A glutamate on a helix of the target, a nuclear transport factor 2 family protein from Bacillales, lay beside a hydrophobic patch at the site addressed by a 71-residue minibinder. All structures and effects reported here were computed, and none was measured.

Target sequence: MEVLLMDNFLKSNEMVNYPSAIEVFEQALAGFRANDPLPWITLLDDDALLELPFNPPGQPKRLSGKKAILSYFESLPASIDFESFSEVFIHSLDDRDWVVAELTAKGTIQASGKTYDNRYVIVMNTSEGQIRLQRDYFNPLTAIDS

Starting binder sequence: MESNEEILERVRRERYSEMGKMILVAYVYALMKESGHPPPGNFKEAARMAKDMSNEEFEEFVKDLLDEIER

Co-folded model of the target and the binder:
């Protein structure tokens, strides 16, 4: 009896207090536009899953856990100096803890100095404002042509 | 499991963008947390300091952080 009453009260309160997946995505993107990964890093759950389904052969397609994700991105040899994010379309879903976004990312590939221009679809799932899943679809052929 | 020496070798050999330096600091702080060694201060502050460091300063900063894990 008391558990049911407390549960109903908490559900009503919680729906007001947590950012949506769209809001989480927007905070991370705003950080990257300012050359600041810290909002994104802070929003990653310790057990977050990052999927990169189109990563080239020999590179991971799944990274499980915040430590693995950070380790992958800090030392990536083909690092890209991102200069802009444009054509951003954010699609709401029935579940506020899911978002699909499209964007164009442009920059310079550090290893070669060549232009990087890629179109992304990013799927993100959050729980209580923390990223539980991020799935980045990008065109691997754009890196090859550069 | 990547060793401290492997991390330092990578820092010496690779170029790190401002963003990459900040991410590496966050990674080292995560290692400290897992090892049961409380990190020295706030990782966000440390990351912001690191992005402006020269490559030589950054290597020394990372070495100092990793030495805390070995204690």
């Amino acid at each position: 009896m008391e558990v049911l009453l407390m549960d109903n009260f908490l559900k009503s309160n919680e729906m007001v207090n947590y950012p949506s997946a769209i809001e989480v995505f927007e905070q991370a993107l705003a950080g990257f536009r300012a050359n600041d990964p810290l909002p994104w890093i802070t929003l990653l759950d310790d057990d977050a899953l990052l999927e990169l389904p189109f990563n080239p052969p020999g590179q991971p397609k799944r990274l499980s856990g915040k430590k693995a994700i950070l380790s992958y991105f800090e030392s990536l040899p083909a690092s890209i100096d991102f200069e802009s994010f444009s054509e951003v379309f954010i699609h709401s879903l029935d579940d506020r803890d899911w978002v699909v976004a499209e964007l164009t990312a442009k920059g310079t590939i550090q290893a070669s100095g060549k232009t990087y221009d890629n179109r992304y679809v990013i799927v993100m799932n959050t729980s209580e404002g923390q990223i539980r899943l991020q799935r980045d679809y990008f065109n691997p052929l754009t890196a090859i042509d550069s | 499991m990547e060793s401290n020496e492997e991390i330092l070798e990578r820092v010496r050999r690779e170029r790190y963008s401002e963003m990459g330096k900040m991410i590496l600091v966050a990674y080292v702080y995560a290692l400290m947390k897992e090892s049961g060694h409380p990190p020295p201060g706030n990782f966000k502050e440390a990351a912001r300091m690191a992005k402006d460091m020269s490559n030589e300063e950054f290597e020394e900063f990372v070495k100092d952080l990793l030495d805390e894990i070995e204690r």

The binder's second helix lay across target Pro37, Leu38, Ile41, Leu70 and Phe73, next to that glutamate, Glu74. Its first helix reached Glu74, and its third rested around target Leu38. Every substitution below was made in the binder.

## Design 1

Arg10Asn and Lys33Arg altered residues that formed salt bridges: Arg10 with target Glu74, while also touching Ser75, and Lys33 with target Asp46. Compared with the starting design, the pair produced much looser predicted binding. Neither new residue held a steady contact, and a new bridge from binder Arg48 to target Asp36 apparently could not offset the loss.

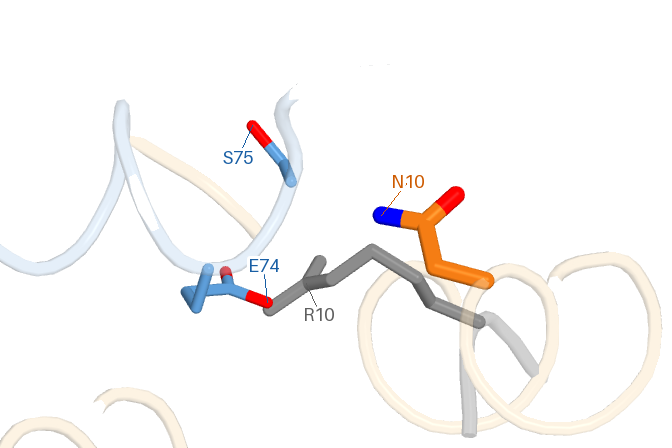
Arg10Asn beside target Glu74 and Ser75, with the old side chain gray, the new one orange and target residues blue. Dashes in these pictures mark polar contacts in a single prediction; only those that persist from model to model count as bonds in the text.

## Design 2

Lys44Arg and Ala47Leu changed third-helix residues that rested on target Leu38, with Lys44 also reaching Thr42. The model judged them strongly destabilizing for binding. Both still touched Leu38, and Arg44 traded Thr42 for a salt bridge to Asp36. Binder Phe43 gained contact with Leu38, but Met22 and Arg48 lost it, and Arg10 left Ser75. The added bulk may have shifted the helices.

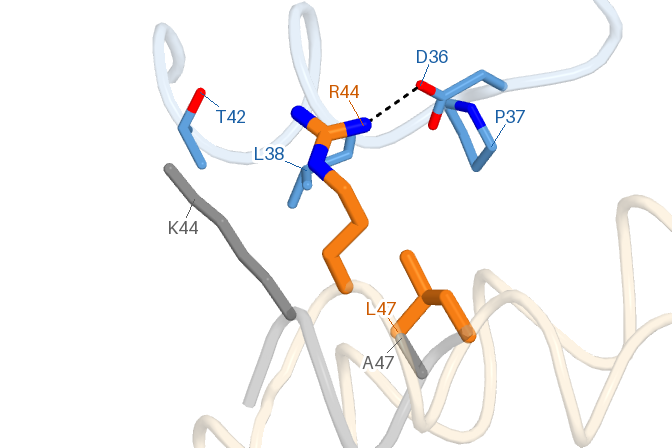
Lys44Arg and Ala47Leu near target Asp36, Pro37, Leu38 and Thr42.

## Design 3

Gly20Pro and Leu31Tyr replaced second-helix residues that only grazed target Glu74 and Lys67, respectively. The modelled association was heavily disfavored relative to the starting design. No reliable placement emerged; proline may have distorted the helix, although the tyrosine could also have contributed.

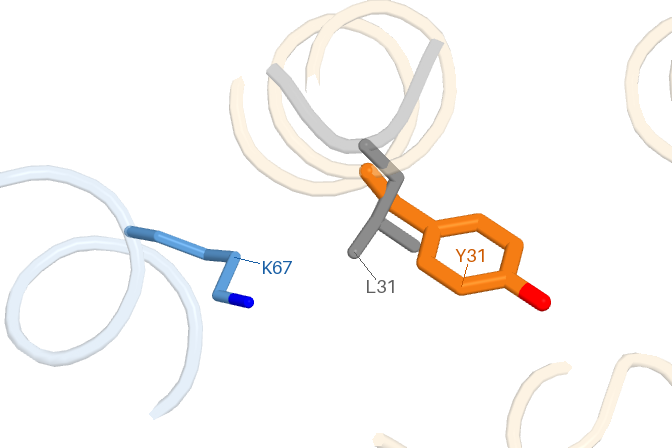
Leu31Tyr near target Lys67, with the variant overlaid on the earlier pose.

## Design 4

Glu18Ser removed a side chain that brushed target Asn35, and Lys44Glu reversed a charge lying against Leu38 and Thr42. Together they had essentially no effect on predicted binding and were not retained. Ser18 made no lasting contact, Glu44 kept only Leu38, and binder Arg48 paired with Asp36. A positive charge at position 44 thus seemed dispensable.

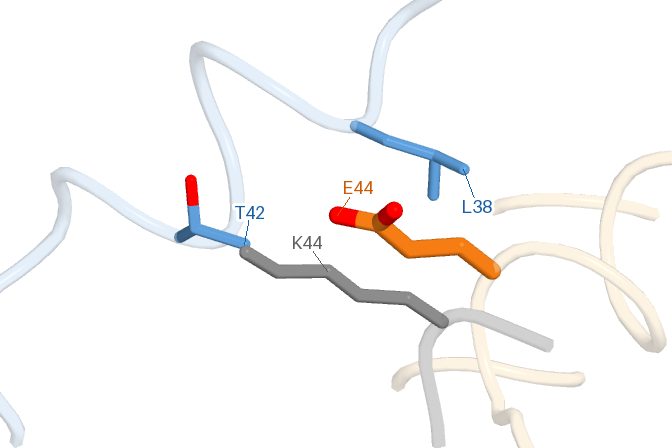
Lys44Glu beside target Leu38 and Thr42.

## Design 5

Ser17Glu changed a loop residue at the fringe of target Asp81 and Gln110, while Lys33Arg again replaced the partner of Asp46. The pair sharply lowered predicted affinity. The binder's position became uncertain. Repulsion between Glu17 and Asp81 was plausible, but Arg33 had also featured in the decline of design 1.

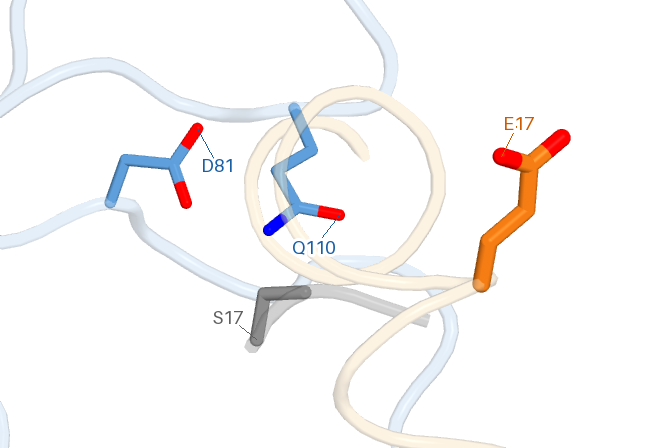
Ser17Glu near target Asp81 and Gln110, superimposed on the earlier pose.

## Design 6

Ile23Arg and Tyr27Lys placed charges mid-interface, where Ile23 had contacted target Pro37, Leu70, Phe73 and Glu74, and Tyr27 had covered Lys67, Leu70 and Ser71. Binding dropped steeply in the model. No dependable arrangement was found, probably because burying charge against a nonpolar surface is costly.

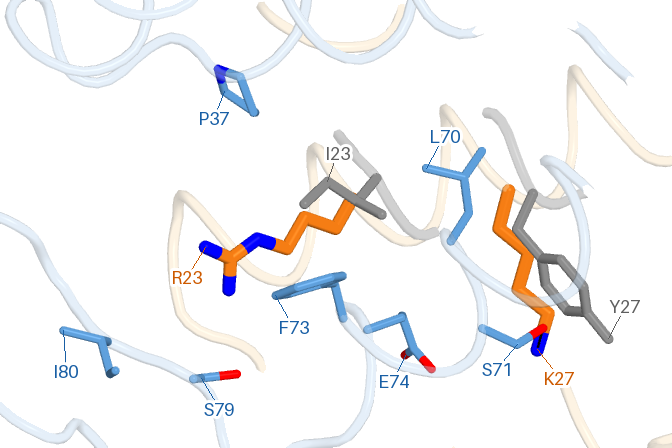
Ile23Arg and Tyr27Lys near target Pro37, Leu70, Ser71, Phe73 and Glu74.

## Design 7

Leu24Tyr and Ala26Met enlarged residues resting on target Glu74 and Ile41, respectively. Predicted binding was far looser than for the starting design. Tyr24 stayed on Glu74, Met26 reached Leu38 as well as Ile41, and binder Arg48 bridged to Asp36. However, binder Phe43 lost Ile41 and Arg10 lost Ser75, suggesting that the larger side chains crowded the fit.

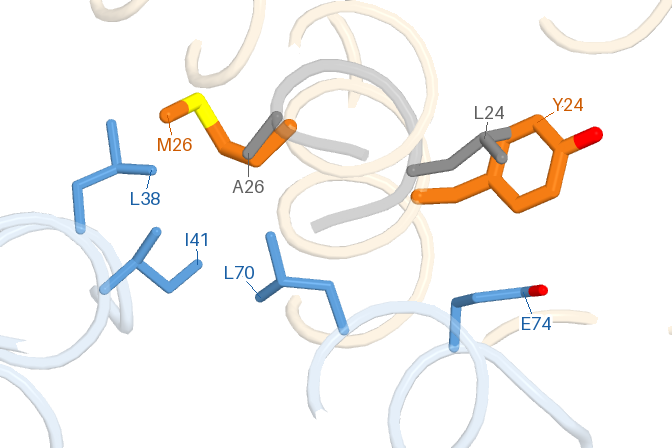
Ala26Met and Leu24Tyr near target Leu38, Ile41, Leu70 and Glu74.

## Design 8

Arg10Glu and Glu34Lys reversed the charges of residues salt-bridged to target Glu74 and Lys67, respectively. The computed effect on binding was severely destabilizing. The model could not settle the binder in place, consistent with attractions having become repulsions.

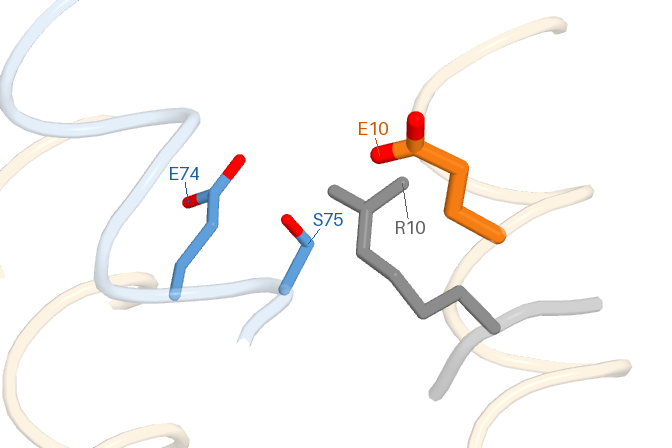
Arg10Glu beside target Glu74 and Ser75.

## Design 9

Arg10Asn was paired with Leu24Gln, changing both the salt-bridge partner of target Glu74 and a leucine lying against it. The predicted association was strongly disfavored. No trustworthy complex resulted. Every design lacking Arg10 had fared poorly, which implicated its salt bridge, although it was never replaced alone.

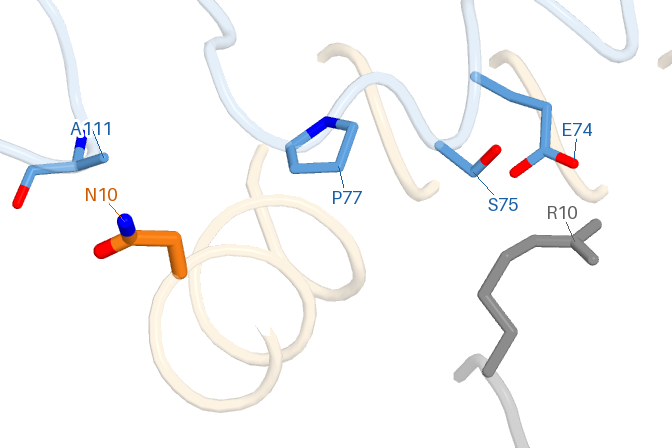
Arg10Asn near target Glu74, Ser75 and Pro77, laid over the earlier pose.

## Design 10

Leu24Ile and Ala26Gly altered the residues touching target Glu74 and Ile41, respectively. They greatly weakened predicted binding. The docking was again unreliable. Glycine removed the methyl group facing Ile41, and both new residues favor helices less than those they replaced, so the second helix may have loosened.

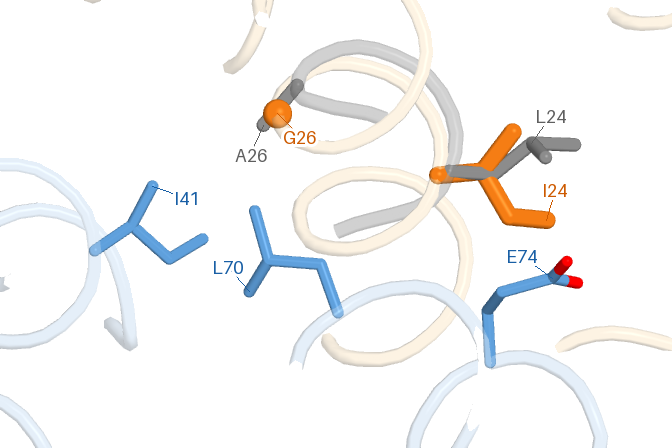
Ala26Gly and Leu24Ile near target Ile41, Leu70 and Glu74.

## Design 11

Ser17Thr modified the loop near target Asp81 and Gln110, and Phe43Asn removed a ring that lay on Ile41. The pair lowered predicted affinity. Thr17 touched Ala78 and hydrogen-bonded to its backbone, and binder Arg48 bridged to Asp36. However, Asn43 found no stable partner and Arg10 left Ser75. Lost nonpolar packing at position 43 may have outweighed the gains.

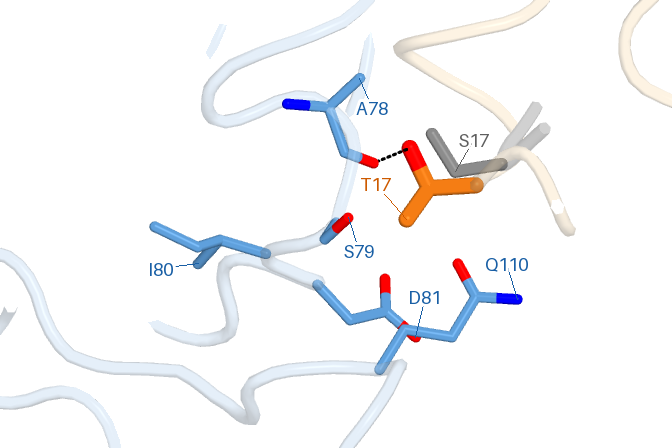
Ser17Thr near target Ala78, Asp81 and Gln110.

## Design 12

Arg15Lys and Ser17Asn changed loop residues that both skimmed target Gln110, with Ser17 also approaching Asp81. Modelled binding rose, and this became the best design so far. Lys15 had no persistent contact, whereas Asn17 hydrogen-bonded to Asp81. Its neutral amide, a good donor to a carboxylate, was the likelier source of the gain.

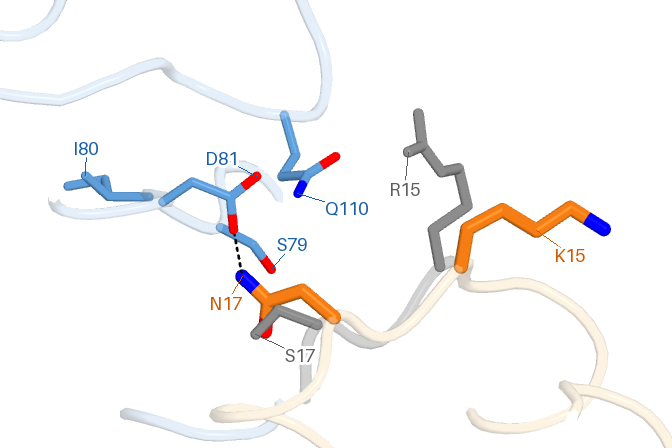
Ser17Asn and Arg15Lys near target Ser79, Ile80, Asp81 and Gln110.

## Design 13

Glu18Val and Phe43Met were added to design 12, in which Glu18 hydrogen-bonded to target Asn35 and Phe43 lay on Ile41. They produced tighter predicted binding and were carried forward. Val18 only brushed Asn35, Met43 settled on Leu38, and binder Asn17 gained a hydrogen bond to the Ile80 backbone. Flexible, nonpolar methionine may have let the binder seat better, although neither substitution was isolated.

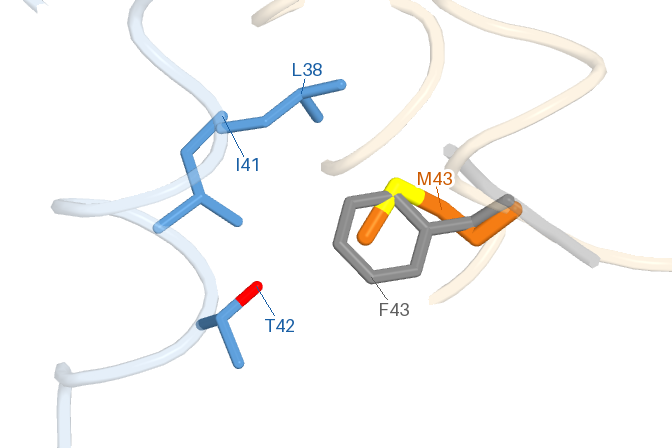
Phe43Met near target Leu38, Ile41 and Thr42.

## Design 14

Leu24Glu and Lys44Arg replaced the leucine on target Glu74 and the lysine on Leu38 and Thr42. Relative to design 13, they were predicted to destabilize binding greatly. Glu24 pressed a negative charge against Glu74, which lost its hydrogen bond from binder Tyr16, and Arg44 kept only Thr42. Repulsion was a likely cause, though Arg44 had also accompanied the decline in design 2.

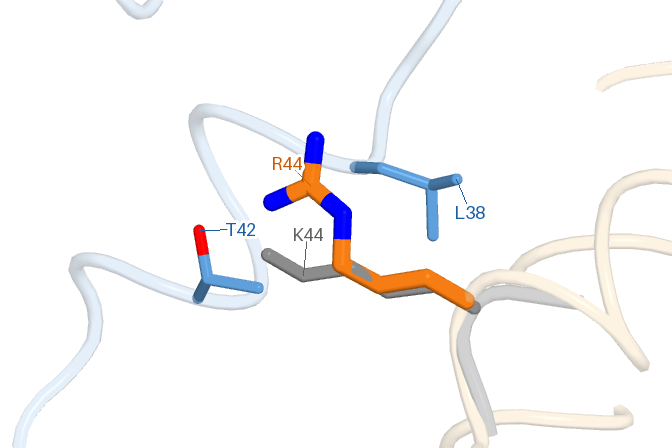
Lys44Arg beside target Leu38 and Thr42.

## Design 15

Asn17Phe removed an amide that touched target Ala78 and hydrogen-bonded to Asp81 and the backbones of Pro77 and Ile80. Met19Gln replaced a side chain nestled against Phe32, Asn35, Pro37 and Pro77. The computed association was far less favorable than for the best design so far. Phe17 leaned on Asp81 and Gln110 without hydrogen bonding, while Gln19 bonded to Asn35 and kept Pro37 but left Phe32 and Pro77. Each position appeared to have received chemistry better suited to the other.

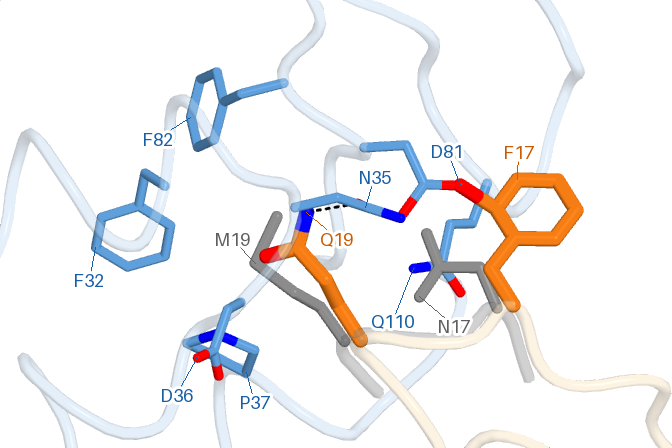
Met19Gln and Asn17Phe near target Phe32, Asn35, Pro37, Asp81 and Gln110.

## Design 16

Ile23Met changed the central residue on target Pro37, Leu70, Phe73 and Glu74, and Glu34Lys replaced the salt-bridge partner of Lys67. The pair weakened predicted binding substantially. Met23 exchanged Leu70 for Trp40, and Lys34 scarcely reached Lys67. The lost bridge would also fit design 8, but altered packing could have contributed.

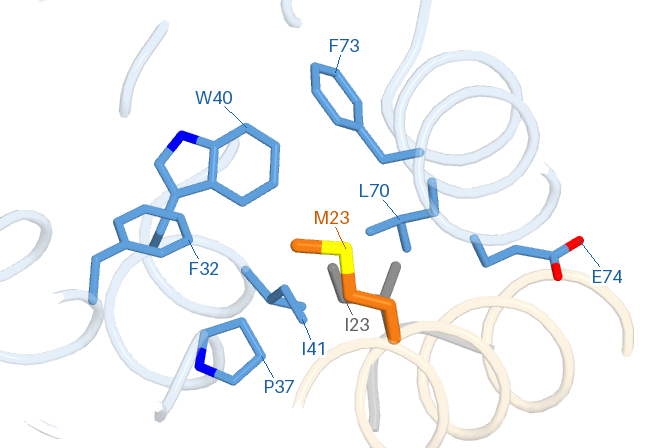
Ile23Met near target Pro37, Trp40, Leu70, Phe73 and Glu74.

## Design 17

Gly20Arg and Ala30Glu introduced charged side chains where Gly20 had grazed target Glu74 and Pro77, and Ala30 had grazed Lys67. They raised predicted affinity over design 13, giving a new best design so far. Arg20 lay along Glu74 and hydrogen-bonded to Ser79 and the backbones of Glu74 and Leu76. Glu30 rested against Lys66 and Lys67, though near the like-charged Asp46. Both filled little-used positions with complementary groups, so either may have driven the gain.

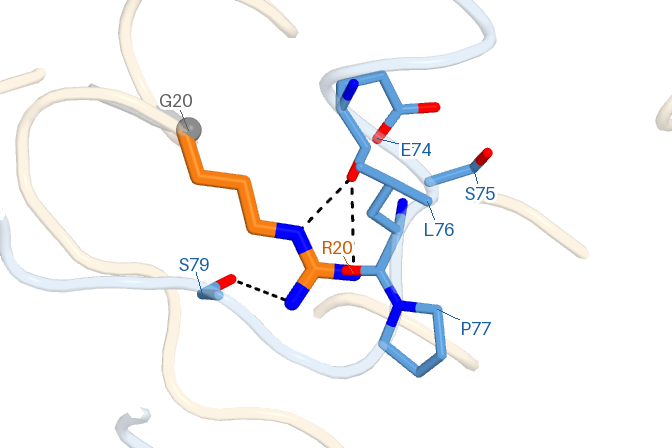
Gly20Arg near target Glu74, Leu76, Pro77 and Ser79.

## Design 18

Leu24Ala shortened the residue on target Glu74, and Lys44Ile replaced the lysine on Leu38 and Thr42. Modelled binding held steady against design 17, and neither was kept. Ala24 still touched Glu74 and Ile44 retained Thr42, while binder Tyr16 packed against Glu74 and Arg48 bridged to Asp36. Neither original side chain seemed essential.

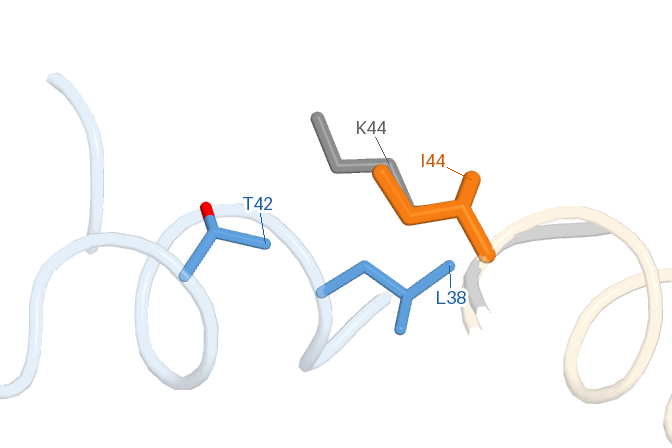
Lys44Ile beside target Leu38 and Thr42.

## Overall best design and target preferences

Design 17 was the best overall, with a confidently modelled interface and far stronger predicted binding than the starting design. It carried Arg15Lys, Ser17Asn, Glu18Val, Gly20Arg, Ala30Glu and Phe43Met.

Final binder sequence: MESNEEILERVRREKYNVMRKMILVAYVYELMKESGHPPPGNMKEAARMAKDMSNEEFEEFVKDLLDEIER

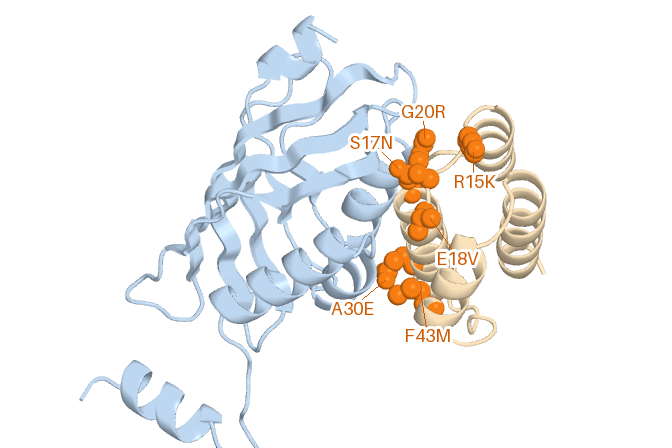
The final complex, with the target pale blue, the binder pale orange and side chains differing from the start as orange spheres.

Because substitutions came in pairs, preferences at individual positions remained inferences. The predictions favored a nonpolar binder core: Met19 on target Phe32 and Pro37, Ile23 on Pro37, Leu70 and Phe73, Tyr27 on Leu70, a small Ala26 on Ile41, and Met43 on Leu38.

Around this core, they favored complementary charges and hydrogen-bond donors. Binder Arg10, Tyr16 and Arg20 engaged target Glu74, and Asn17 bonded to Asp81 and the nearby backbone. Binder Glu30 and Glu34 faced target Lys67, while Lys33 paired with Asp46. Position 24 accepted leucine or alanine, and position 44 accepted lysine, glutamate or isoleucine.

The disfavored designs pointed to avoiding acids beside target Glu74 or Asp81, lysine opposite Lys67, and charged or polar residues in the core. They also argued against extra bulk at binder positions 26 and 47, arginine at 33 or 44, and proline or added glycine in the second helix.